Student: The target is an ASCH domain-containing protein from Bacteria candidate phyla: MDHVAILNKQWKIIPKLLNRQKTIESRWLKNRSAPWDRVRAGDVVYFKEAGEPVTLRAEVSGVEQYESLTSEKIKEIISLYGGEGKIFLNNPDNLDWFLPKRYCILIFIKNVSEIDPFHIDKLGYGTGAAWMCVGDINAVKKI

The starting minibinder is: QTEEEALAELDPASRKIAEEAIARVRRKKGRGVKINLEVVMESFEASKSQGMPLTAEQLEAALLSN

Folding the sequences together gives this model.
């Protein structure tokens, strides 16, 4: 299955993925929303920055899912995975941002490559989607 | 999607940040400048799941880079 992940432009995540300073994409959620239970090893993720075309492709090598998060579990995940070479969090010490989150998904990625840019059609996924489980990327690709 | 429709989809705190960022862009580029609403909406959604709360300065910078 193919996915599109939307990244915050100001956090400069694309260079970190390309130089392998970041090998895990994390998503921190209040509710079970995409990609919870919908992303698996062998899937493909396409990355874009907000307002920009897709420019990167990666393969999912593994997924870890955490529910019923507590402050202790959040600290444990950040300690184990939050650093350079892994998630490479921008704000690992800002626990106040993490505390209201109930779910965490860790998406392990490999074979990151730049690709010819393309725009996507978000019709049917809503404006609130920071992650789209699209099935086949060609179904959302704009010419 | 109109600017008013997009802003209405945001929670009150996020809407306030977006309005401030848009006002800052318009002071720099002119009152009639067209705002890239995709940048606004995707930036808030990306921030909710991936990191720190989006600030008006960050959103302004993103809007000016387009």
């Amino acid at each position: 299955m193919d996915h599109v992940a939307i990244l915050n432009k100001q956090w400069k995540i694309i260079p970190k993925l390309l130089n392998r300073q970041k090998t895990i994409e994390s998503r921190w959620l209040k509710n079970r929303s995409a990609p919870w239970d919908r992303v698996r090893a062998g899937d493909v993720v396409y990355f874009k920055e907000a307002g920009e075309p897709v420019t990167l492709r990666a393969e999912v090598s593994g997924v870890e899912q955490y529910e019923s998060l507590t402050s202790e579990k959040i600290k444990e995940i950040i300690s184990l995975y939050g650093g350079e070479g892994k998630i490479f969090l921008n704000n690992p010490d800002n626990l106040d941002w993490f505390l209201p989150k109930r779910y965490c998904i860790l998406i392990f990625i490999k074979n990151v490559s730049e690709i010819d840019p393309f725009h996507i059609d978000k019709l049917g996924y809503g404006t609130g989607a920071a992650w789209m489980c699209v099935g086949d990327i060609n179904a959302v690709k704009k010419i | 999607q109109t600017e008013e429709e997009a802003l209405a989809e945001l929670d009150p705190a996020s809407r306030k940040i977006a309005e401030e960022a848009i006002a800052r862009v318009r002071r720099k580029k002119g009152r009639g400048v067209k705002i890239n609403l995709e940048v606004v909406m995707e930036s808030f959604e990306a921030s909710k799941s991936q990191g720190m709360p989006l600030t008006a300065e960050q959103l302004e910078a993103a809007l000016l880079s387009n």

Tutor: All structures here are modeled, so every effect on binding is a prediction, not a measurement.

Student: The first candidate is P53→F, in a binder loop where the proline rests against the target's W97. How does it fare?

Tutor: It scores level with the starting design, which remains the incumbent. F53 also lies against W97. Binder A46 gains contact with target I6, while binder Q50 loses its hydrogen bond to the I6 backbone, so the changes may cancel.

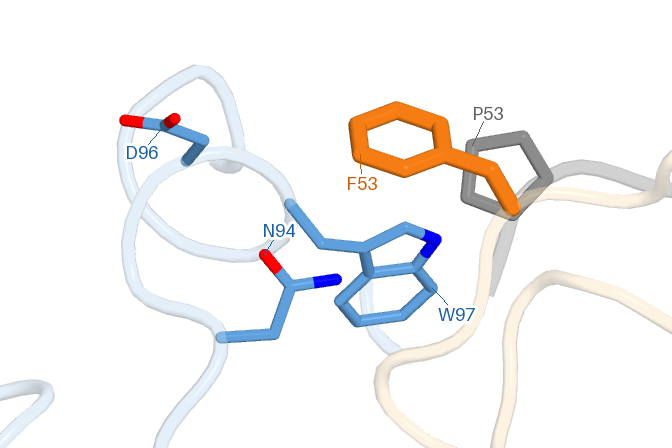
P53→F near target N94, D96 and W97, with the old side chain gray, the new one orange and target residues blue. Here and below, any dashes link polar atoms that lie close in one sampled model; a bond that most other predictions lack is treated as absent in the text.

Student: What about A46→E + S49→F + M52→A? A46 touches target N8, S49 makes a backbone-to-backbone hydrogen bond with target W28, and M52 contacts target W11 and N91.

Tutor: That is a poorer predicted binder, with no reliable pose from which to read contacts. Enlarging two small residues in helix 3 could crowd the interface, and alanine may be too short to reach W11.

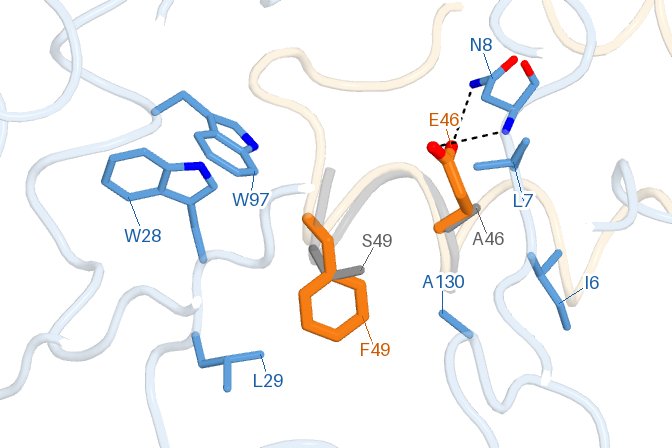
S49→F and A46→E near target I6, N8 and W28.

Student: E9, in the binder's first helix, hydrogen-bonds to target T127. What does E9→Q do?

Tutor: Predicted binding is essentially unchanged, and the incumbent stays. Q9 only grazes T127, and binder N66 loses its bond to target K9. Neither bond seems essential.

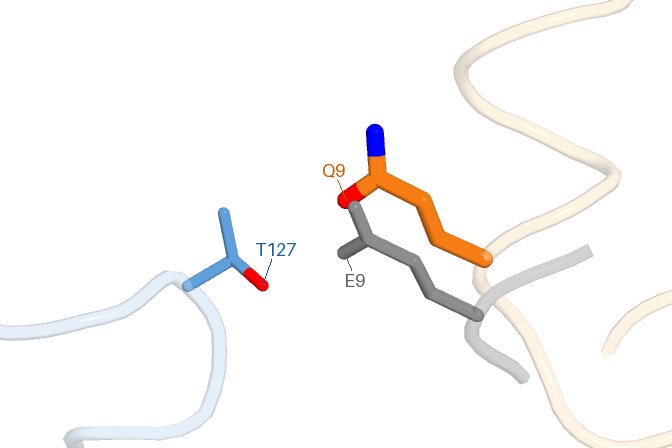
E9→Q beside target T127.

Student: Next is E42→D + G51→I + P53→Y. E42 forms salt bridges with target K48 and K122, touches I6 and A50, and hydrogen-bonds to the target's G51 backbone. The binder's own G51 brushes target W11, N91 and W97, and P53 meets W97.

Tutor: This set is predicted to weaken binding, and its placement is uncertain. Aspartate keeps the charge but may be too short to serve both lysines. Replacing glycine could also strain the loop.

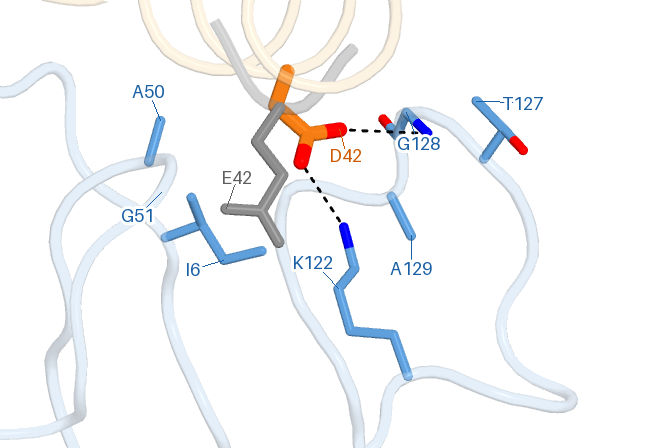
E42→D near target A50, G51 and K122.

Student: And V39→S + S43→Y + S47→F + S49→W? S49 has its backbone bond to target W28. The others sit lightly on the target: V39 by A50 and G51, S43 by N8 and A50, and S47 by N8, W11 and W97.

Tutor: It scores below the incumbent and gives no dependable complex. Swapping three serines for aromatics may add more bulk than this face of helix 3 can hold.

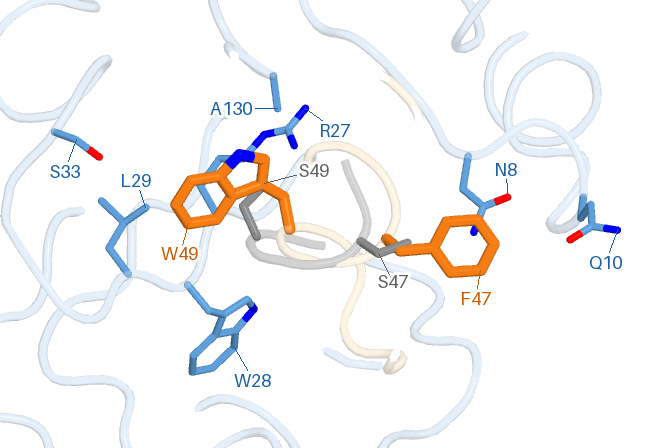
S49→W and S47→F near target N8, R27 and W28.

Student: Then Q50→F + G51→V + M52→T. Q50 bonds to the target's I6 backbone and touches L7, W11 and R27. Binder G51 skims W11, N91 and W97, and M52 contacts W11 and N91.

Tutor: The combination is predicted to be damaging, with no trustworthy pose. Phenylalanine cannot make glutamine's side-chain hydrogen bond, though either loop substitution could also be responsible.

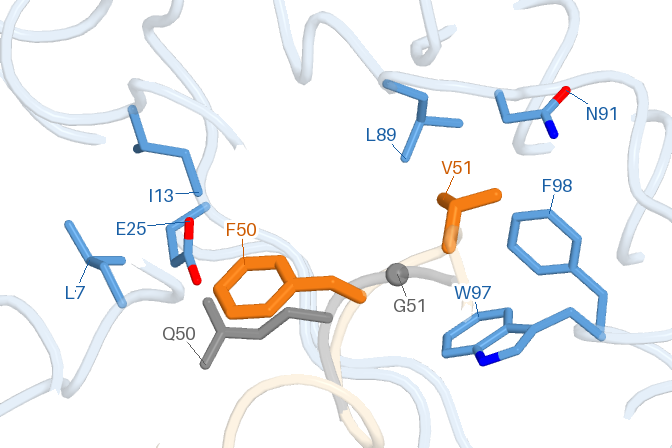
Q50→F and G51→V near target L7, E25 and W97.

Student: V39 just reaches target A50 and G51. What about V39→I?

Tutor: It is predicted to be tolerated, without displacing the incumbent. I39 makes the same faint contact, so the extra carbon apparently adds little. Binder N66 loses its bond to target K9.

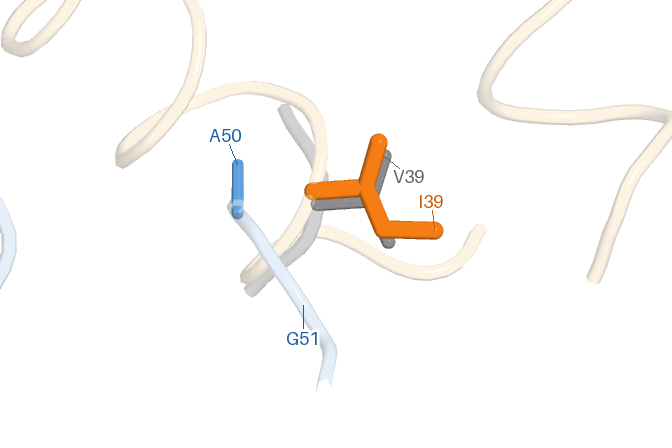
V39→I beside target A50 and G51.

Student: What if that last residue changes, N66→D, where asparagine hydrogen-bonds to target K9?

Tutor: The two score about equally, so N66 stays. D66 forms a salt bridge with K9 but also sits near the target's acidic E52. Repulsion may offset the attraction.

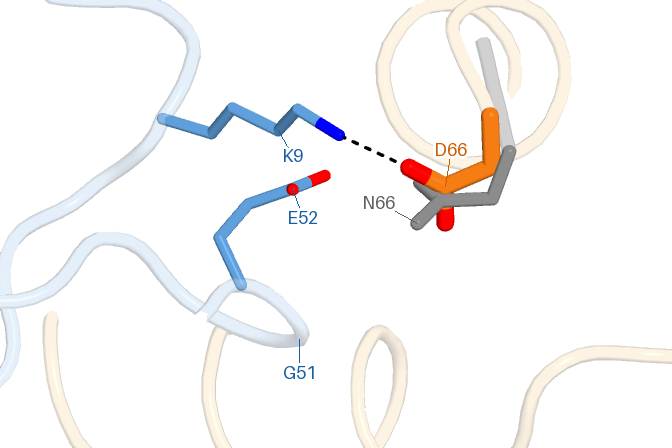
N66→D near target K9 and E52.

Student: Now A46→L + S49→D + L54→D. A46 contacts target N8, L54 grazes it, and S49 pairs with the target's W28 backbone.

Tutor: Predicted binding weakens, and the model cannot place the binder reliably. Leucine may overfill position 46, while aspartate at 49 could bring charge into a close backbone pairing.

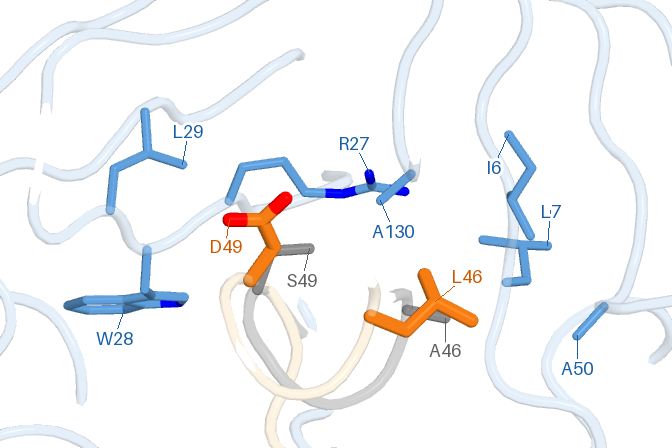
S49→D and A46→L near target I6, R27 and W28.

Student: How about M41→D + E42→W + L54→M + Q58→N? E42 bridges target K48 and K122. The rest make glancing target contacts: M41 with T127, L54 with N8, and Q58 with Q10 and W11.

Tutor: This candidate falls below the incumbent, without a credible pose. Tryptophan cannot form the salt bridges, a plausible cause, although four substitutions blur the attribution.

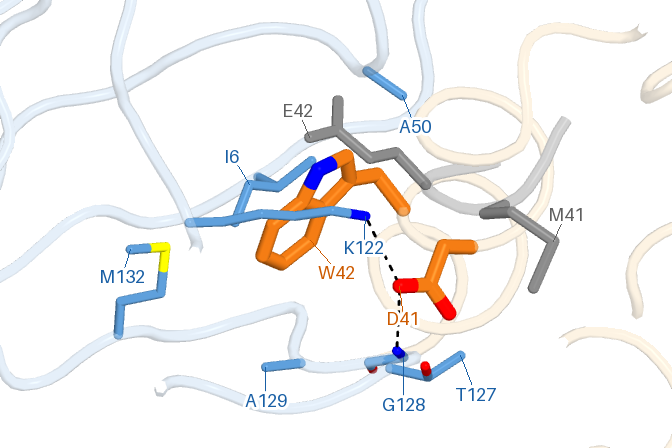
E42→W and M41→D near target I6, K122 and T127.

Student: Consider E38→A + E42→Q + A62→S. E38 lies against target G51, E42 pairs with the target lysines, and A62 is in slight contact with target K9 and Q10.

Tutor: It is a poorer predicted binder, and its contacts are unresolved. Glutamine keeps glutamate's length but not its charge, hinting that reach alone is insufficient at 42.

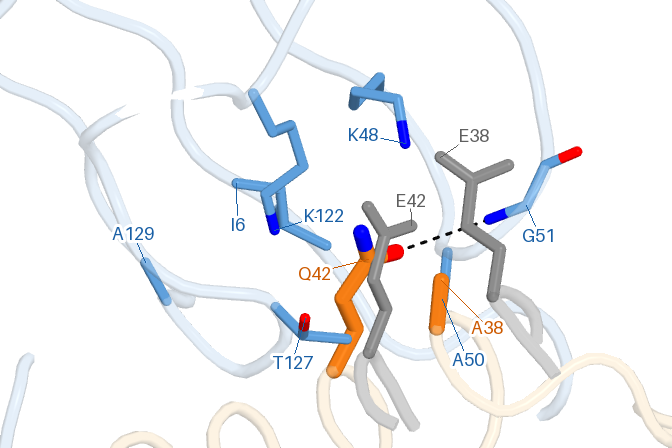
E42→Q and E38→A near target K48, G51 and K122.

Student: And E9→V + E38→Q + E42→A? These glutamates respectively bond to target T127, touch target G51 and bridge the target lysines.

Tutor: The set is predicted to weaken binding, leaving no well-defined complex. Losing the T127 bond was tolerated earlier, so I suspect position 42 more, though 38 also changes.

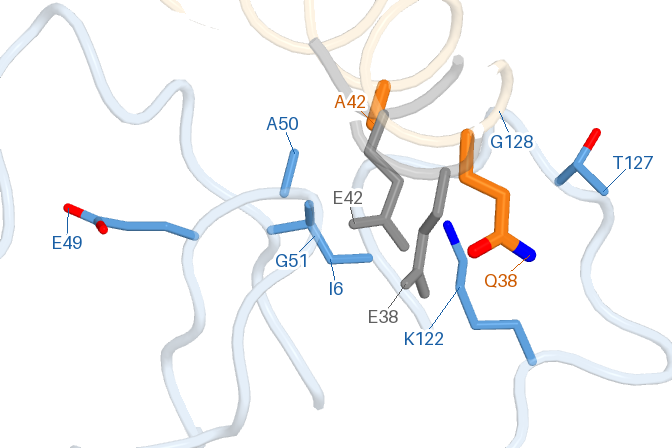
E42→A and E38→Q near target G51, K122 and T127.

Student: What of E42→Q + E45→Q + P53→N? Besides E42's salt bridges, E45 touches target G128 and A130, and P53 touches target W97.

Tutor: It scores below the incumbent, with the binding mode unclear. Every candidate replacing E42 has done so, which suggests that its charge and reach matter, although it has never changed alone.

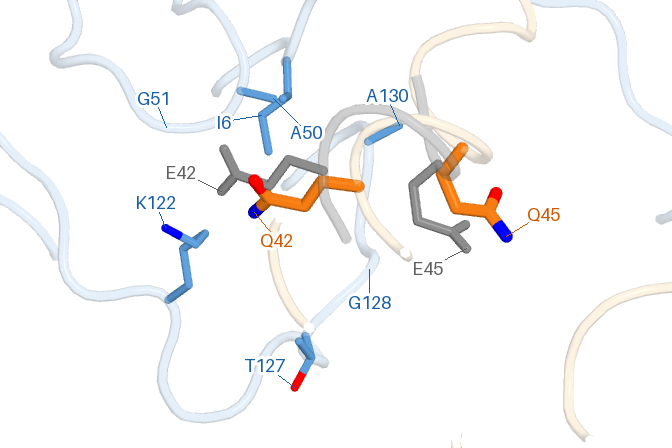
E42→Q and E45→Q near target K122, G128 and A130.

Student: A46 sits against target N8. What happens with just A46→M?

Tutor: That substitution alone is predicted to be damaging, and no reliable pose remains. The likely explanation is a tight space that suits alanine, which also fits the candidates carrying glutamate or leucine there.

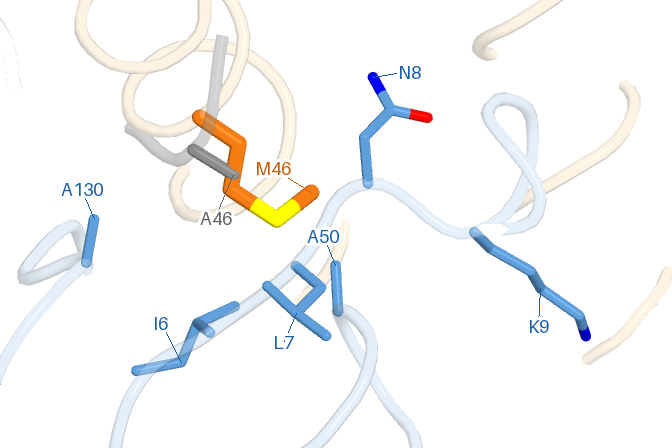
A46→M near target I6, L7 and N8.

Student: And M52→I, where the loop methionine contacts target W11 and N91?

Tutor: It is predicted to strengthen binding and becomes the incumbent. I52 keeps the W11 contact. Binder A46 now meets target I6, and binder Q50 shifts its hydrogen bond from the I6 backbone to that of N8. A stiffer, branched hydrophobic residue may seat the loop better, with enough bulk for W11 that alanine or threonine would lack.

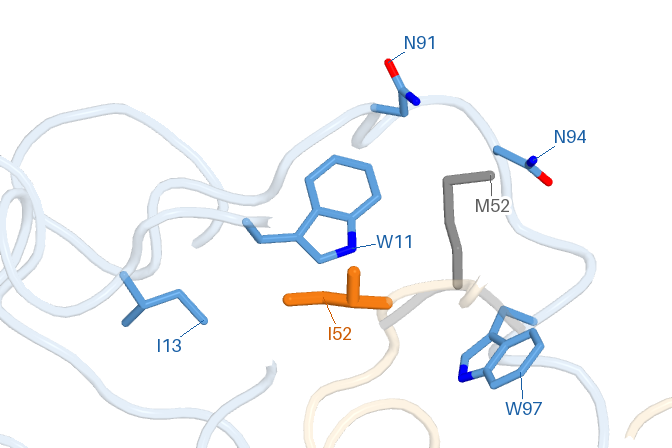
M52→I near target W11, N91 and W97.

Student: From there, S47→K + Q50→Y + I52→V. S47 now hydrogen-bonds to target N8 and, through its backbone, W97. Q50 touches target L7 and bonds to E25 and the N8 backbone, while I52 rests on target W11.

Tutor: This scores far below the incumbent, with no dependable placement. Lysine and tyrosine may disrupt a close network of hydrogen bonds, and valine offers W11 less surface. Their separate effects are unknown.

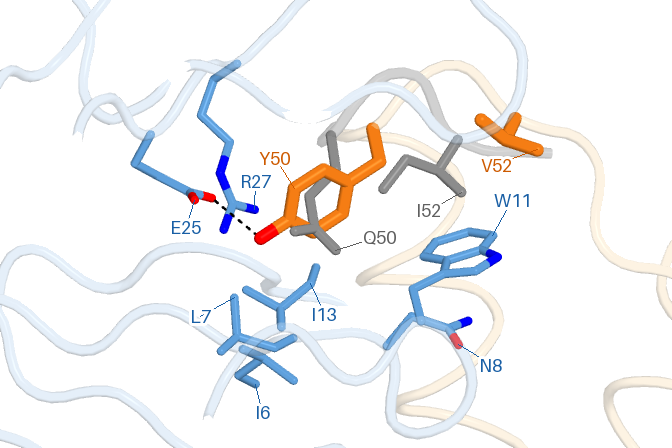
Q50→Y and I52→V near target N8, W11 and E25.

Student: What about V39→L + E45→N + P53→F? V39 brushes target A50 and G51, E45 contacts target G128, and P53 meets target W97.

Tutor: That is a better predicted binder, and all three substitutions carry forward. L39 sits more firmly against A50 and G51. N45 keeps G128 and bonds to the target's T127 backbone. F53 spreads over target N91, N94 and W97, its backbone bonding to N90, and the binder's I52 backbone bonds to W97. The closer fit may explain the gain, but P53→F alone was neutral earlier, so no single substitution earns the credit.

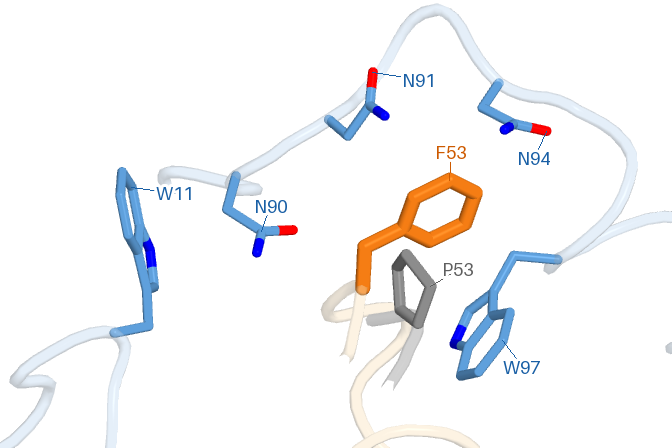
P53→F near target N90, N91, N94 and W97.

Student: Next, L39→P + S49→E + I52→T + N66→A. L39 contacts target A50 and G51, and S49 bonds to target R27 and the W28 backbone. I52 touches target N8, W11 and L89 and bonds to W97, while N66 skims target K9 and E52.

Tutor: It is predicted to weaken binding greatly, and the pose becomes unreliable. Proline may distort helix 3, glutamate may crowd the backbone pairing, and threonine makes a hydrophobic contact more polar.

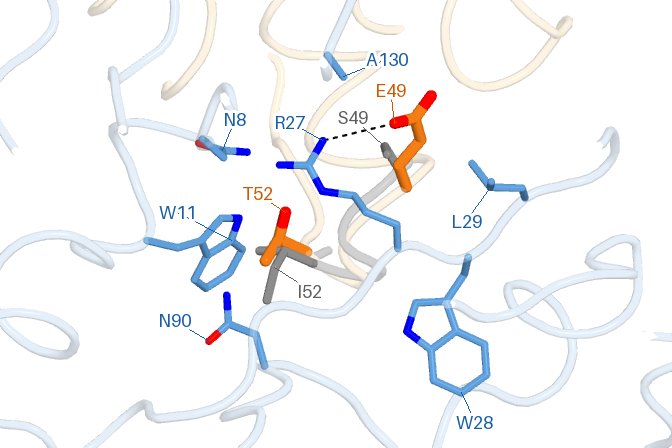
S49→E and I52→T near target W11, R27 and W28.

Student: And I17→V + K29→R + R31→E + A62→S? The first three have no consistent target contact, and A62 grazes target K9 and Q10.

Tutor: This set is predicted to be advantageous and becomes the incumbent. S62 lies against Q10 and hydrogen-bonds to it. Binder S43 also bonds to Q10 and binder L54 touches it, while L39 loses target G51. Engaging Q10 may help, but A62→S is not isolated and also appeared in a poorer candidate. Contacts do not explain any contribution from the other three.

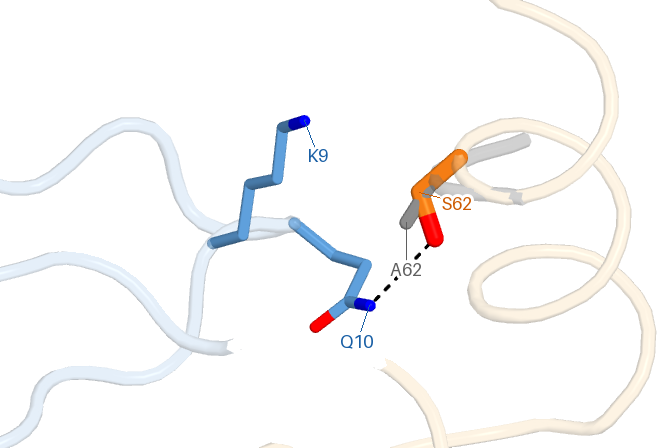
A62→S beside target K9 and Q10.

Student: Which design is best overall?

Tutor: That last one, which scores far above the start and has a confidently modeled interface: QTEEEALAELDPASRKVAEEAIARVRRKRGEGVKINLELVMESFNASKSQGIFLTAEQLEASLLSN

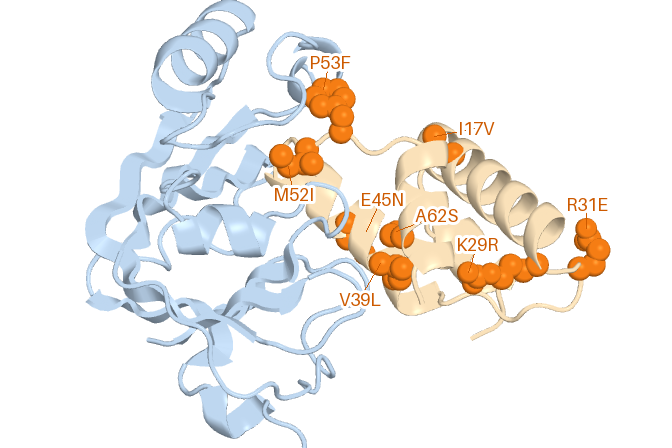
The final complex, with the target pale blue, the binder pale orange and side chains that differ from the start as orange spheres.

Student: So what does this target want from a binder?

Tutor: The predictions favor an interface carried by helix 3 and the following loop. They favor glutamate at 42 to reach target K48 and K122, alanine at 46 against target I6 and L7, small serines at 47 and 49 beside target N8 and W28, and glutamine at 50 to bond with target E25 and the N8 backbone. The loop does best with glycine at 51 and isoleucine at 52, against target W11 and L89. Support for A46 and I52 comes from single substitutions; the rest is inferred from combinations.

The favored combinations also include leucine at 39 by target A50, asparagine at 45 by T127, phenylalanine at 53 on W97, and serine at 62 bonding to Q10. Positions 9 and 66 tolerate conservative changes. The predictions argue against shortening or neutralizing E42, enlarging 46, 47 or 49, placing an aromatic at 50, and making 52 smaller or polar.